# Mutating a nanobody against RuvC

The target is the crossover junction endodeoxyribonuclease RuvC from the Parcubacteria group, a Holliday junction resolvase. The nanobody's site spans strands, a helix bearing lysines and leucines, and a loop leading into another helix.

Target sequence: MKILGIDPGTHRIGYGLILRKNGLKPVAYGVIEIQEGSILIAAEQFQKLLEKLKPNLVAVEKLFFSKNRKTALSVAQTRGILMLKILENKIPLVEYGPMEIKQAVTGYGLSDKKAVSFMVKRFLNMPEISGYDDASDALAIAITAANRIHLNNNL

Starting binder sequence: QVQLVESGGGVVQPGRSLRLSCAASGFTFEFYAMGWYRQAPGKQRELVAYINIFGDYTRYADSVKGRFTISRDNSKNTMYLQMNSLKPEDTAVYYCARLGGERPAPDYWGQGTQVTVSS

Computed backbone of the complex, before any changes:
């Protein structure tokens, strides 16, 4: 089963596709580019991503209010566009809270991005990359879904 | 066993052109953004050109804009760098890289190909 985690930003959408089959394996990860304030570009780029990756399930982070209200509003717009595209493609969608994701990946709900990135790479046997990245956040969301959903590969 | 193999480097005179190729194997090429980096002697490796997974978004270092063109052929698992109007300052080892991060941070590198621009 292929599980796609999505982390929308203002200028990028982070994506992480994992295969759940006798453990977890990274299949694809990175970012795709969007334009802040452009509904059409976000919709078009994400539709292309769904057609390319062909996930069986999409996982997204629930909105959490932060100190930066302008960034939160832009991210909320983008997230709404992505959820619409997922539903239009009839792909199952699950949502997780930010603390829930951190707890699932690191064992601690208040973990920082470095701790999340480190544990994602350990879960997926990925090479160490200096710094943090949006692909790690997207992969963390996908791992959370993989750990929380009972799957039957023969359905 | 991700493998990235560069080719097409060589010695050329200023103002001439070269085309670099990067053959990819051991992963699903079309799922990853790709980049060309270069390293001149005694300098840090720098991003030269970036291409997204769709091939419809590209980014270039200021020093090569208008002269270099990155492209990809997903059916051949190959990325290209067309280098026009070469200058002596373009002399470097050129590396193919797979990108997988929030910032385009490489997670795999090729062995590199030498490009030398001299009279």
């Amino acid at each position: 089963m292929k599980i796609l985690g999505i982390d929308p930003g203002t200028h990028r959408i982070g994506y992480g596709l994992i295969l759940r089959k006798n453990g977890l394996k990274p299949v694809a990860y990175g970012v795709i580019e969007i334009q802040e304030g452009s509904i059409l570009i976000a919709a078009e780029q994400f539709q292309k991503l769904l057609e390319k990756l062909k996930p069986n399930l999409v996982a997204v982070e629930k909105l959490f209010f932060s100190k930066n209200r302008k960034t939160a509003l832009s991210v909320a717009q983008t997230r709404g566009i992505l959820m619409l595209k997922i539903l239009e493609n009839k792909i199952p969608l699950v949502e997780y809270g930010p603390m829930e994701i951190k707890q699932a990946v690191t064992g601690y709900g208040l973990s920082d991005k470095k701790a999340v990135s480190f544990m994602v790479k350990r879960f997926l046997n990925m090479p160490e990359i200096s710094g943090y990245d949006d692909a790690s956040d997207a992969l963390a969301i996908a791992i959370t879904a993989a750990n929380r959903i009972h799957l039957n590969n023969n359905l | 066993q991700v493998q990235l193999v560069e080719s097409g480097g060589g010695v050329v005179q200023p103002g001439r052109s070269l085309r670099l190729s990067c053959a990819a194997s051991g992963f699903t090429f079309e799922f990853y953004a790709m980049g060309w980096y270069r390293q001149a002697p005694g300098k840090q490796r720098e991003l030269v050109a970036y291409i997204n997974i769709f091939g419809d978004y590209t980014r270039y270092a200021d020093s090569v804009k208008g002269r270099f063109t990155i492209s990809r052929d997903n059916s051949k698992n190959t990325m290209y760098l067309q280098m026009n109007s070469l200058k002596p300052e373009d002399t470097a080892v050129y590396y193919c890289a797979r990108l997988g991060g929030e910032r385009p941070a490489p997670d795999y590198w090729g062995q590199g190909t030498q490009v030398t621009v001299s009279s």

All structures and binding changes here are computed predictions, unconfirmed by measurement. Numbering is sequential along each chain and follows no antibody scheme. Each step mutates the template, meaning the best binder so far.

## Step 1: p.Tyr32Phe and p.Pro104Gln

In the binder's CDR1, Tyr32 hydrogen-bonds to the backbone of target Val27 and rests against Ala28 and Tyr29. Pro104, in CDR3, has no lasting contact. Together, the mutations strengthen predicted binding, and the variant becomes the template.

Phe32 packs against the same residues without the hydrogen bond, while Gln104 hydrogen-bonds to target Asp133. Binder Asn52 and Ile53 lose some contacts. The hydroxyl seems dispensable, but either mutation could explain the gain.

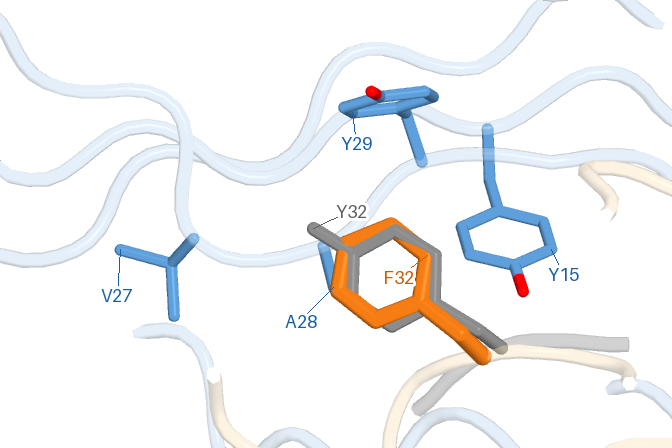
The p.Tyr32Phe mutation, with the old side chain gray, the new one orange, and target Tyr15, Val27, Ala28 and Tyr29 blue. Dashes in these pictures mark polar contacts in a single prediction; the text counts only contacts that most of the models share.

## Step 2: p.Tyr50Lys

Tyr50, in CDR2, hydrogen-bonds to target Glu33. The predicted effect is strongly unfavorable for binding, and the template stays.

The variant cannot be placed reliably on the target. Lysine complements glutamate in charge, but its flexible chain may lack the shape and support of the ring.

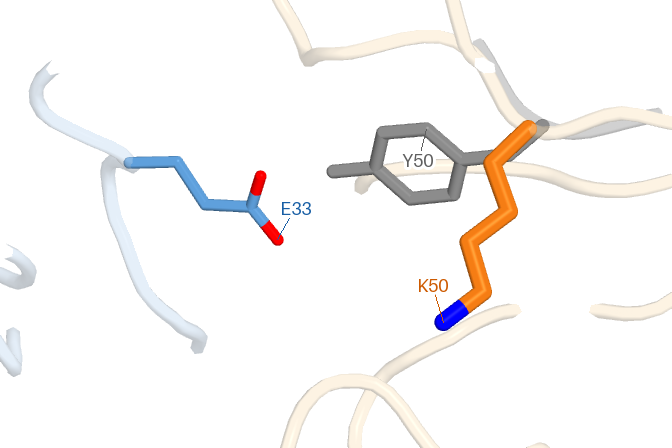
The p.Tyr50Lys mutation beside target Glu33.

## Step 3: p.Glu102Val

Glu102, in CDR3, lies near target Glu33, another negative charge. With valine in place, the binder appears to match the template in predicted binding, and the mutation is not kept.

Val102 packs against target Val31 and Asp134, and binder Asn52 and Ile53 regain their contacts. Relieving the repulsion is apparently not enough by itself.

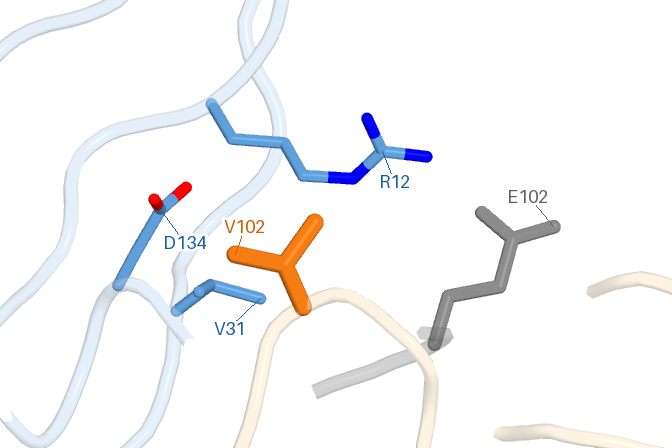
The p.Glu102Val mutation near target Arg12, Val31 and Asp134, with the old binder overlaid on the new pose.

## Step 4: p.Phe32Met and p.Gln104Leu

Binder Phe32 covers target Val27, Ala28 and Tyr29, while binder Gln104 hydrogen-bonds to target Asp133. With both replaced, the binder is predicted to underperform the template by far, and the pair is dropped.

No dependable pose emerges. Losing the flat ring, the polar amide or both may be responsible.

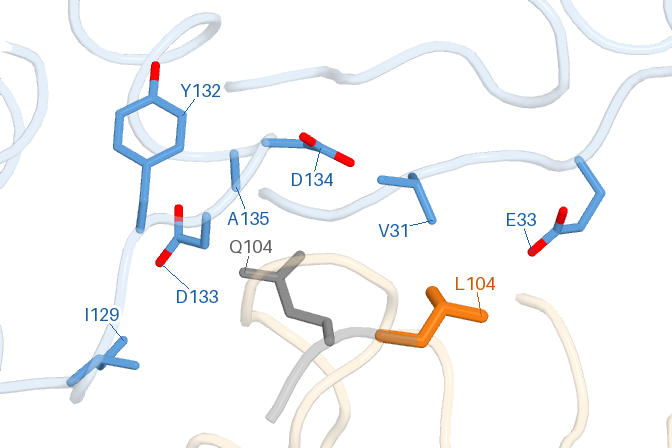
The p.Gln104Leu mutation among target Val31, Tyr132, Asp133 and Asp134.

## Step 5: p.Phe54Gln and p.Arg103Val

Phe54, in CDR2, lies on the target helix at Gln45, Lys48, Leu49 and Lys52. Arg103, in CDR3, touches target Tyr132 near the like-charged Arg12. The mutations greatly weaken predicted binding and are discarded.

The new contacts are uncertain. Glutamine may cover the helix's nonpolar surface poorly, though the loss of arginine could also contribute.

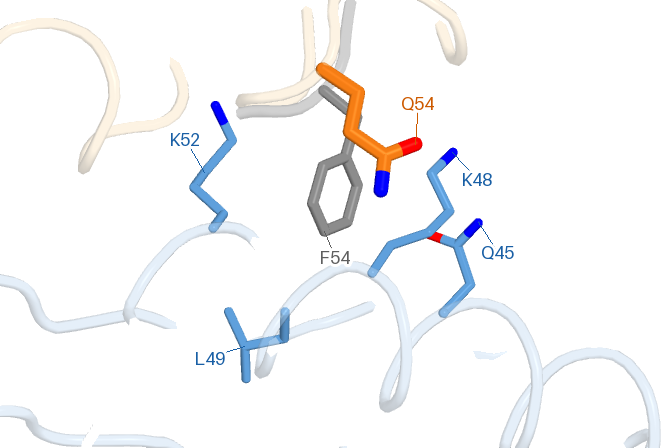
The p.Phe54Gln mutation overlaid on the earlier pose, beside target Gln45, Lys48, Leu49 and Lys52.

## Step 6: p.Arg98Leu and p.Pro106Ile

In CDR3, Arg98 hydrogen-bonds to target Tyr29, and Pro106 grazes target Ile129. The computed effect is strongly unfavorable, so neither mutation is kept.

Leu98 makes no stable contact, while Ile106 packs against target Tyr29. That packing seems unable to offset the lost hydrogen bond, the lost rigidity of proline, or both.

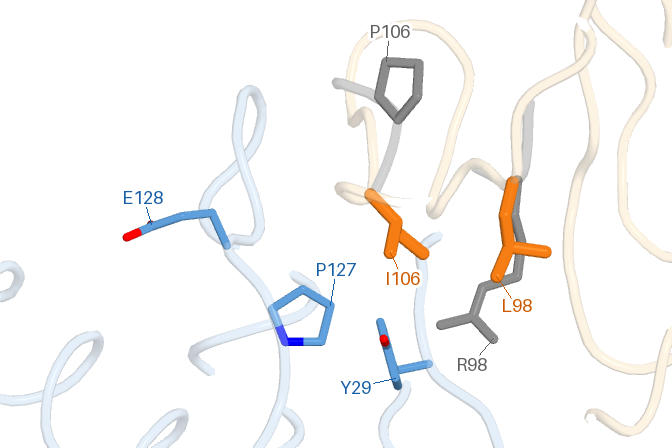
The p.Arg98Leu and p.Pro106Ile mutations with target Tyr29, Pro127 and Glu128.

## Step 7: p.Asp56Leu and p.Tyr108Arg

Asp56, in CDR2, forms a salt bridge with target Lys48, and Tyr108, in CDR3, rests on target Pro127. With these mutations, the modelled binder appears to underperform the template, which stays.

Each new side chain only brushes the old partner. The cost probably comes from giving up a charge pair, a ring stacked on proline, or both.

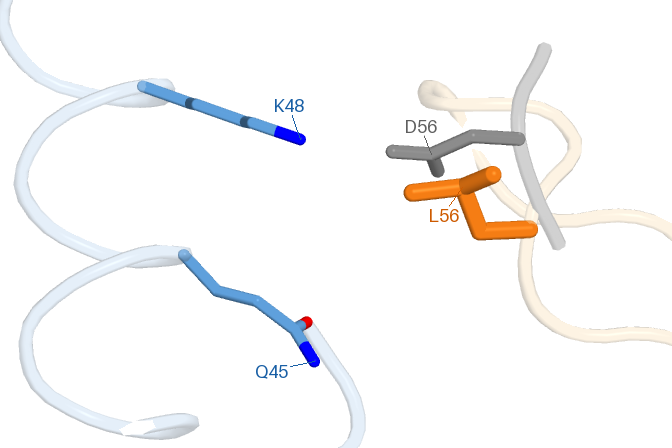
The p.Asp56Leu mutation beside target Gln45 and Lys48.

## Step 8: p.Phe54Tyr

Binder Phe54 sits against target Gln45, Lys48, Leu49 and Lys52. With a hydroxyl added, the binder is predicted to match the template, and phenylalanine stays.

Tyr54 keeps much of that packing, reaches target Ile32 and hydrogen-bonds to the backbone of Gln45 and Leu49. The new bonds may only repay the cost of stripping water from the hydroxyl.

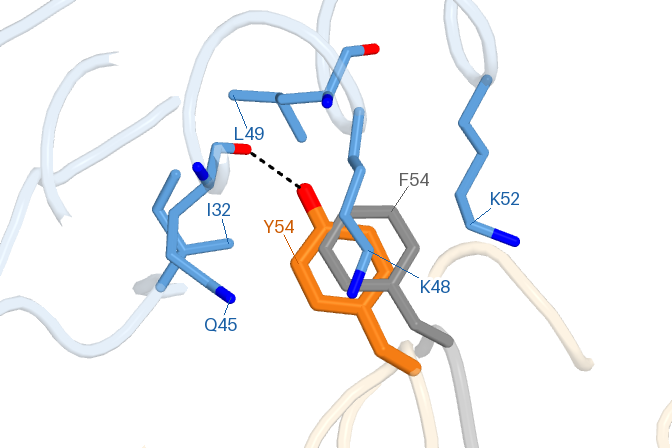
The p.Phe54Tyr mutation among target Ile32, Gln45, Lys48, Leu49 and Lys52.

## Step 9: p.Gln104Phe

Binder Gln104 touches and hydrogen-bonds to target Asp133. The mutation leaves predicted binding about as it is and is not carried forward.

Phe104 packs against target Val31, Tyr132 and Ala135, apparently an even trade for the polar contact. This tolerance points toward p.Phe32Met as the trouble in step 4, although leucine need not behave like phenylalanine.

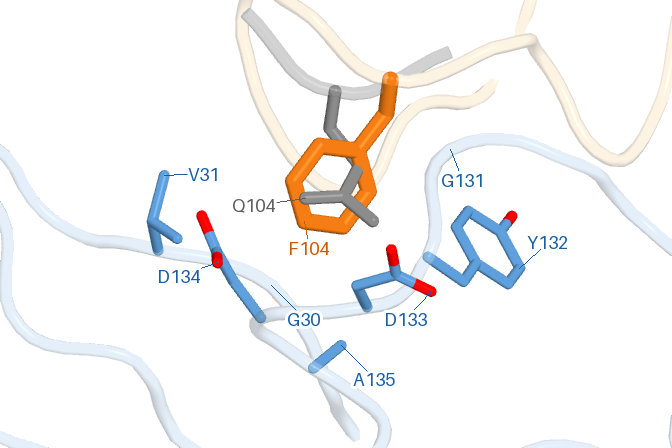
The p.Gln104Phe mutation near target Val31, Tyr132, Asp133 and Ala135.

## Step 10: p.Leu99Gly and p.Glu102His

In CDR3, Leu99 has no persistent contact, and Glu102 sits near the like-charged target Glu33. The predicted effect is favorable for binding, and both mutations enter the template.

Gly99 likewise has no stable partner, while His102 packs against target Arg12. Binder Arg103 gains packing and a backbone-to-backbone hydrogen bond with target Asp134, and binder Asp56 hydrogen-bonds to target Gln45. Glycine may let the loop resettle as histidine replaces repulsion with packing, but their shares cannot be separated.

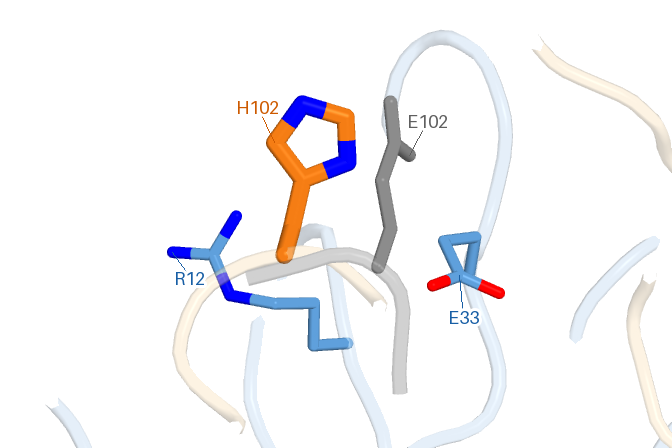
The p.Glu102His mutation near target Arg12 and Glu33, with the old binder overlaid on the new pose.

## Step 11: p.Asn52Leu and p.Tyr57Phe

In CDR2, Asn52 lightly touches target Glu33 and Gln45, and Tyr57 lies against target Glu33 and Gln35. With both mutations, the modelled binder appears to fall far short of the template, which stays.

No reliable placement is found. Both mutations remove polar groups, which probably suits this polar patch poorly.

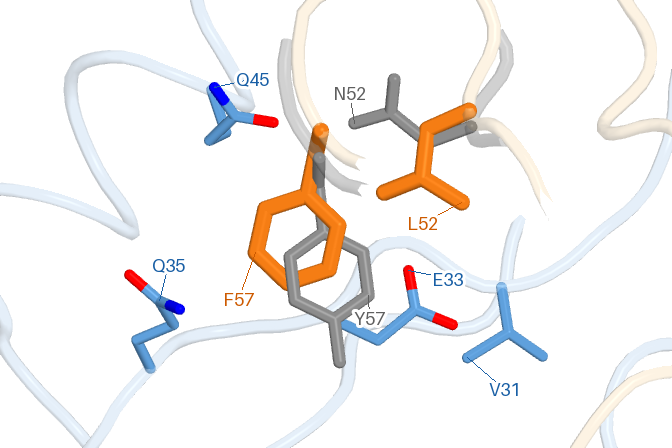
The p.Asn52Leu and p.Tyr57Phe mutations overlaid on the earlier pose, near target Glu33, Gln35 and Gln45.

## Step 12: p.Arg103Ile and p.Gln104Phe

Binder Arg103 now contacts target Arg12, Tyr132 and Asp134, forming a salt bridge with the aspartate. Binder Gln104 now rests on target Gly30 and Val31. With both replaced, the binder is expected to underperform the template, and the pair is dropped.

Neither new residue holds a contact. Since p.Gln104Phe alone is neutral in step 9, losing arginine is the likelier cause, though the template has changed in between.

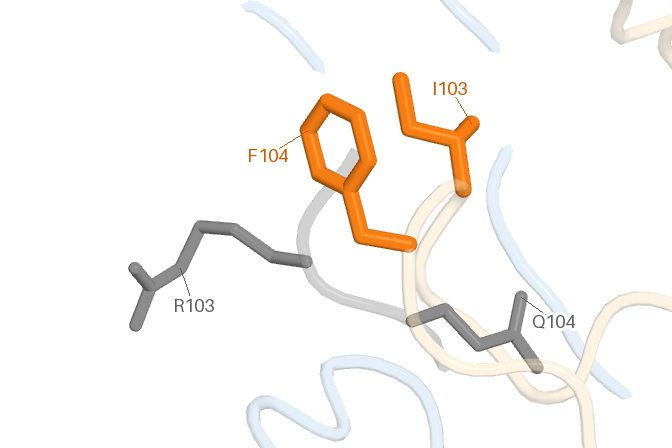
The p.Arg103Ile and p.Gln104Phe mutations, with the old binder overlaid on the new pose and no target residue close enough to draw.

## Step 13: p.Pro106Phe

Binder Pro106 just reaches target Ile129. The mutation weakens predicted binding and is set aside.

Phe106 only skims target Ile129 and Ser130. Contacts shift elsewhere, with binder Arg103 losing its packing against target Arg12 and Tyr132. Proline may matter mainly for shaping CDR3, which would also fit step 6.

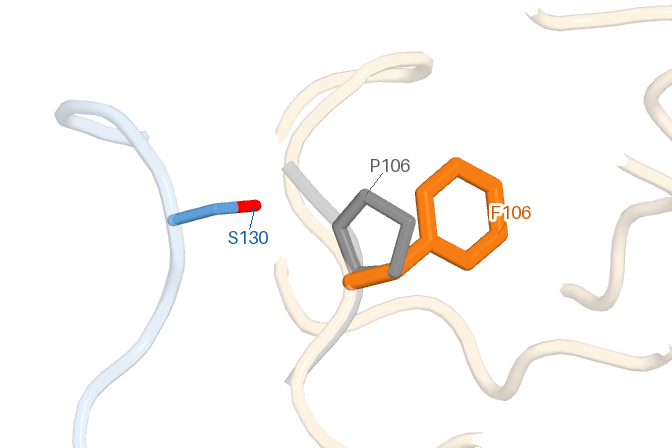
The p.Pro106Phe mutation beside target Ser130.

## Step 14: p.Ile53Leu

Ile53, in CDR2, packs against target Tyr15. The computed effect is favorable for binding, and the variant becomes the template.

Leu53 makes only glancing contact with target Tyr15, Ile32, Leu49 and Lys52, which does not explain the gain. Moving the side chain's branch point may help other residues settle: binder Asn52 hydrogen-bonds to target Gln45, while target Glu33 gains a salt bridge from binder Arg59 and packing from His102.

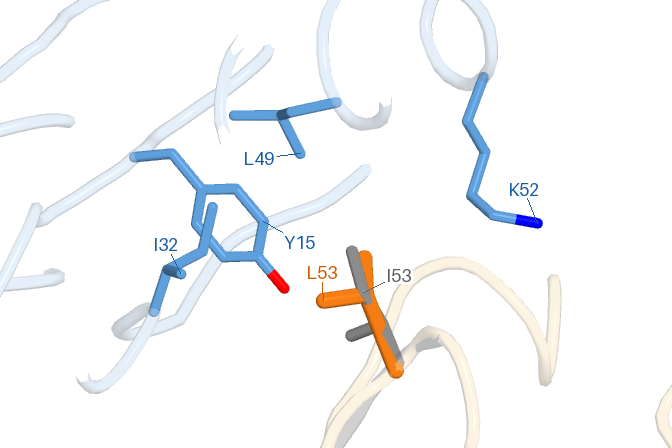
The p.Ile53Leu mutation among target Tyr15, Ile32, Leu49 and Lys52.

## Step 15: p.Phe31Leu and p.Arg59Lys

Phe31, in CDR1, packs against target Val27, Ala28, Lys52 and Leu53, and its backbone hydrogen-bonds to target Tyr15. Arg59, in CDR2, pairs with target Glu33. With both mutations, the binder appears to trail the template in predicted binding, so neither is kept.

Leu31 loses the Val27 and Tyr15 contacts, and Lys59 finds no steady partner. These conservative changes may sacrifice the ring's breadth and arginine's reach, and either loss could account for the result.

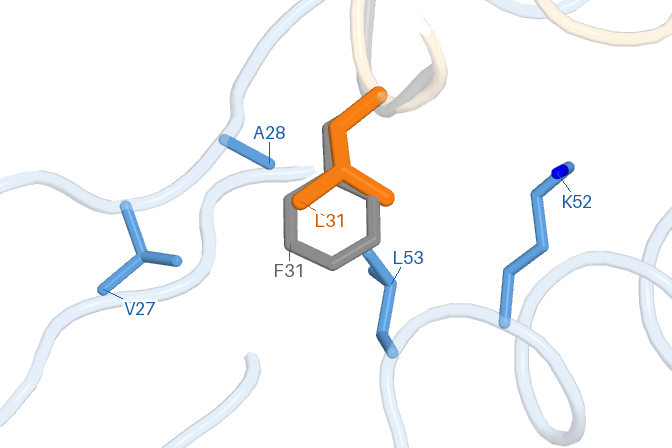
The p.Phe31Leu mutation beside target Val27, Ala28, Lys52 and Leu53.

## Step 16: p.Phe31Tyr

Binder Phe31 bridges the target's strand at Val27 and Ala28 and its helix at Lys52 and Leu53. With tyrosine in place, the binder is predicted to match the template, which stays.

Tyr31 keeps every contact, including the backbone bond to target Tyr15. The ring seems to do the work, with the hydroxyl merely tolerated.

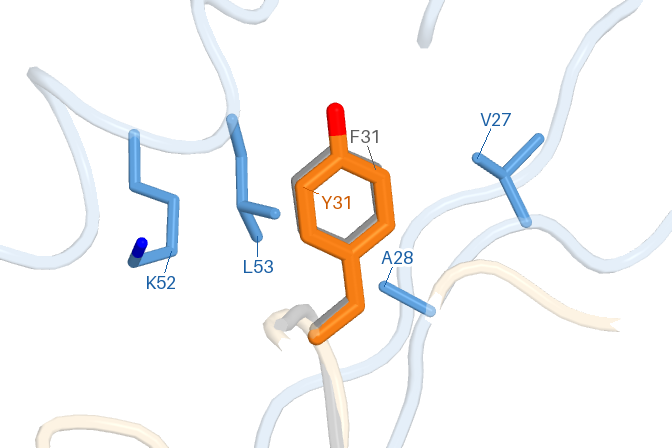
The p.Phe31Tyr mutation beside target Val27, Ala28, Lys52 and Leu53.

## Step 17: p.Phe54Val and p.Tyr57Trp

Binder Phe54 covers the target helix between Gln45 and Lys52, and binder Tyr57 meets target Glu33 and Gln35. The mutations sharply weaken predicted binding and are discarded.

The pose is too uncertain to interpret. Valine may be too small to cover the helix, or tryptophan too bulky for its patch.

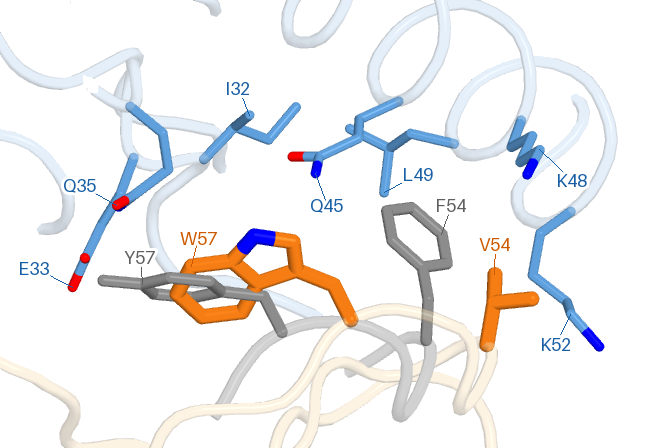
The p.Phe54Val and p.Tyr57Trp mutations with target Glu33, Gln35, Gln45, Lys48, Leu49 and Lys52.

## Step 18: p.Leu53Tyr and p.Pro106Asn

Binder Leu53 lightly contacts target Tyr15, Ile32, Leu49 and Lys52, while binder Pro106 brushes target Ile129. The predicted effect is strongly unfavorable, and the template stays.

The variant has no trustworthy pose. Tyrosine may crowd the space between strand and helix, and removing proline may loosen CDR3.

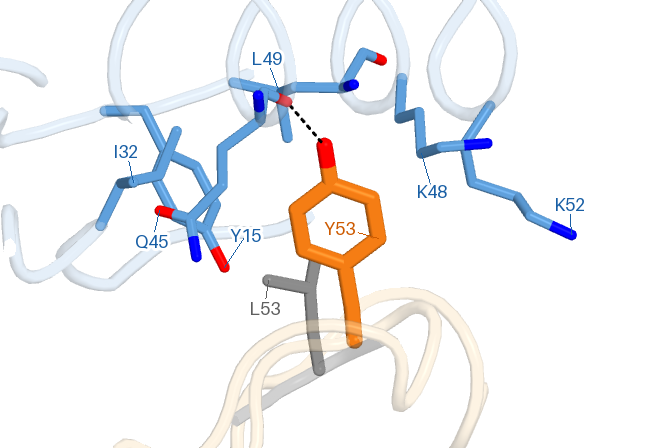
The p.Leu53Tyr mutation among target Tyr15, Ile32, Leu49 and Lys52.

## The resulting design

The best design overall comes from step 14 and carries p.Tyr32Phe, p.Ile53Leu, p.Leu99Gly, p.Glu102His and p.Pro104Gln. Its predicted binding is far better than the starting binder's, and its interface is modelled with confidence.

Final binder sequence: QVQLVESGGGVVQPGRSLRLSCAASGFTFEFFAMGWYRQAPGKQRELVAYINLFGDYTRYADSVKGRFTISRDNSKNTMYLQMNSLKPEDTAVYYCARGGGHRQAPDYWGQGTQVTVSS

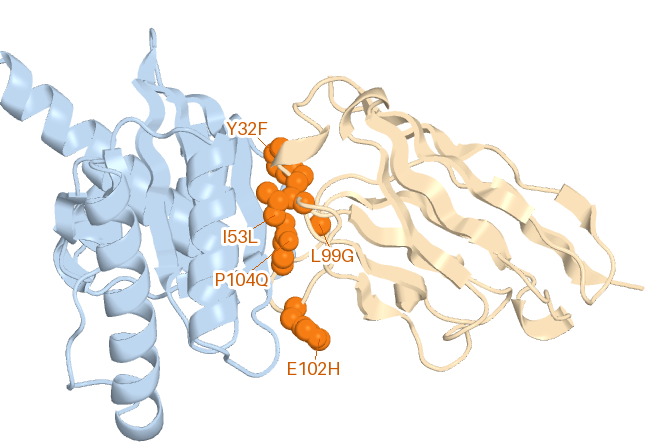
The whole final complex, with the target pale blue, the binder pale orange and side chains that differ from the start as orange spheres.

## What this target wants from a binder

The predictions favor aromatic rings at binder positions 31, 32 and 54, covering the target's Val27 to Tyr29 strand and the neighboring helix. Phenylalanine and tyrosine serve about equally at 31 and 54. Beside them, position 53 does better with leucine than isoleucine.

Around this core, they favor polar partners. Binder Tyr50, Tyr57 and Arg59 surround target Glu33, binder Asn52 and Asp56 hydrogen-bond to target Gln45, and Asp56 also pairs with target Lys48. In CDR3, Arg98 and Asp107 hold target Tyr29, Arg103 pairs with target Asp134, and Tyr108 rests on target Pro127. The loop fares best with Gly99 and His102 together and Pro106 retained, while position 104 accepts glutamine or, in the one template where it is tested alone, phenylalanine.

The predictions disfavor lysine at binder position 50 and phenylalanine at 106. On the less direct evidence of paired mutations, they also advise against removing the core rings, putting a bulky ring at 53, or exchanging the surrounding charged and hydrogen-bonding side chains for nonpolar ones.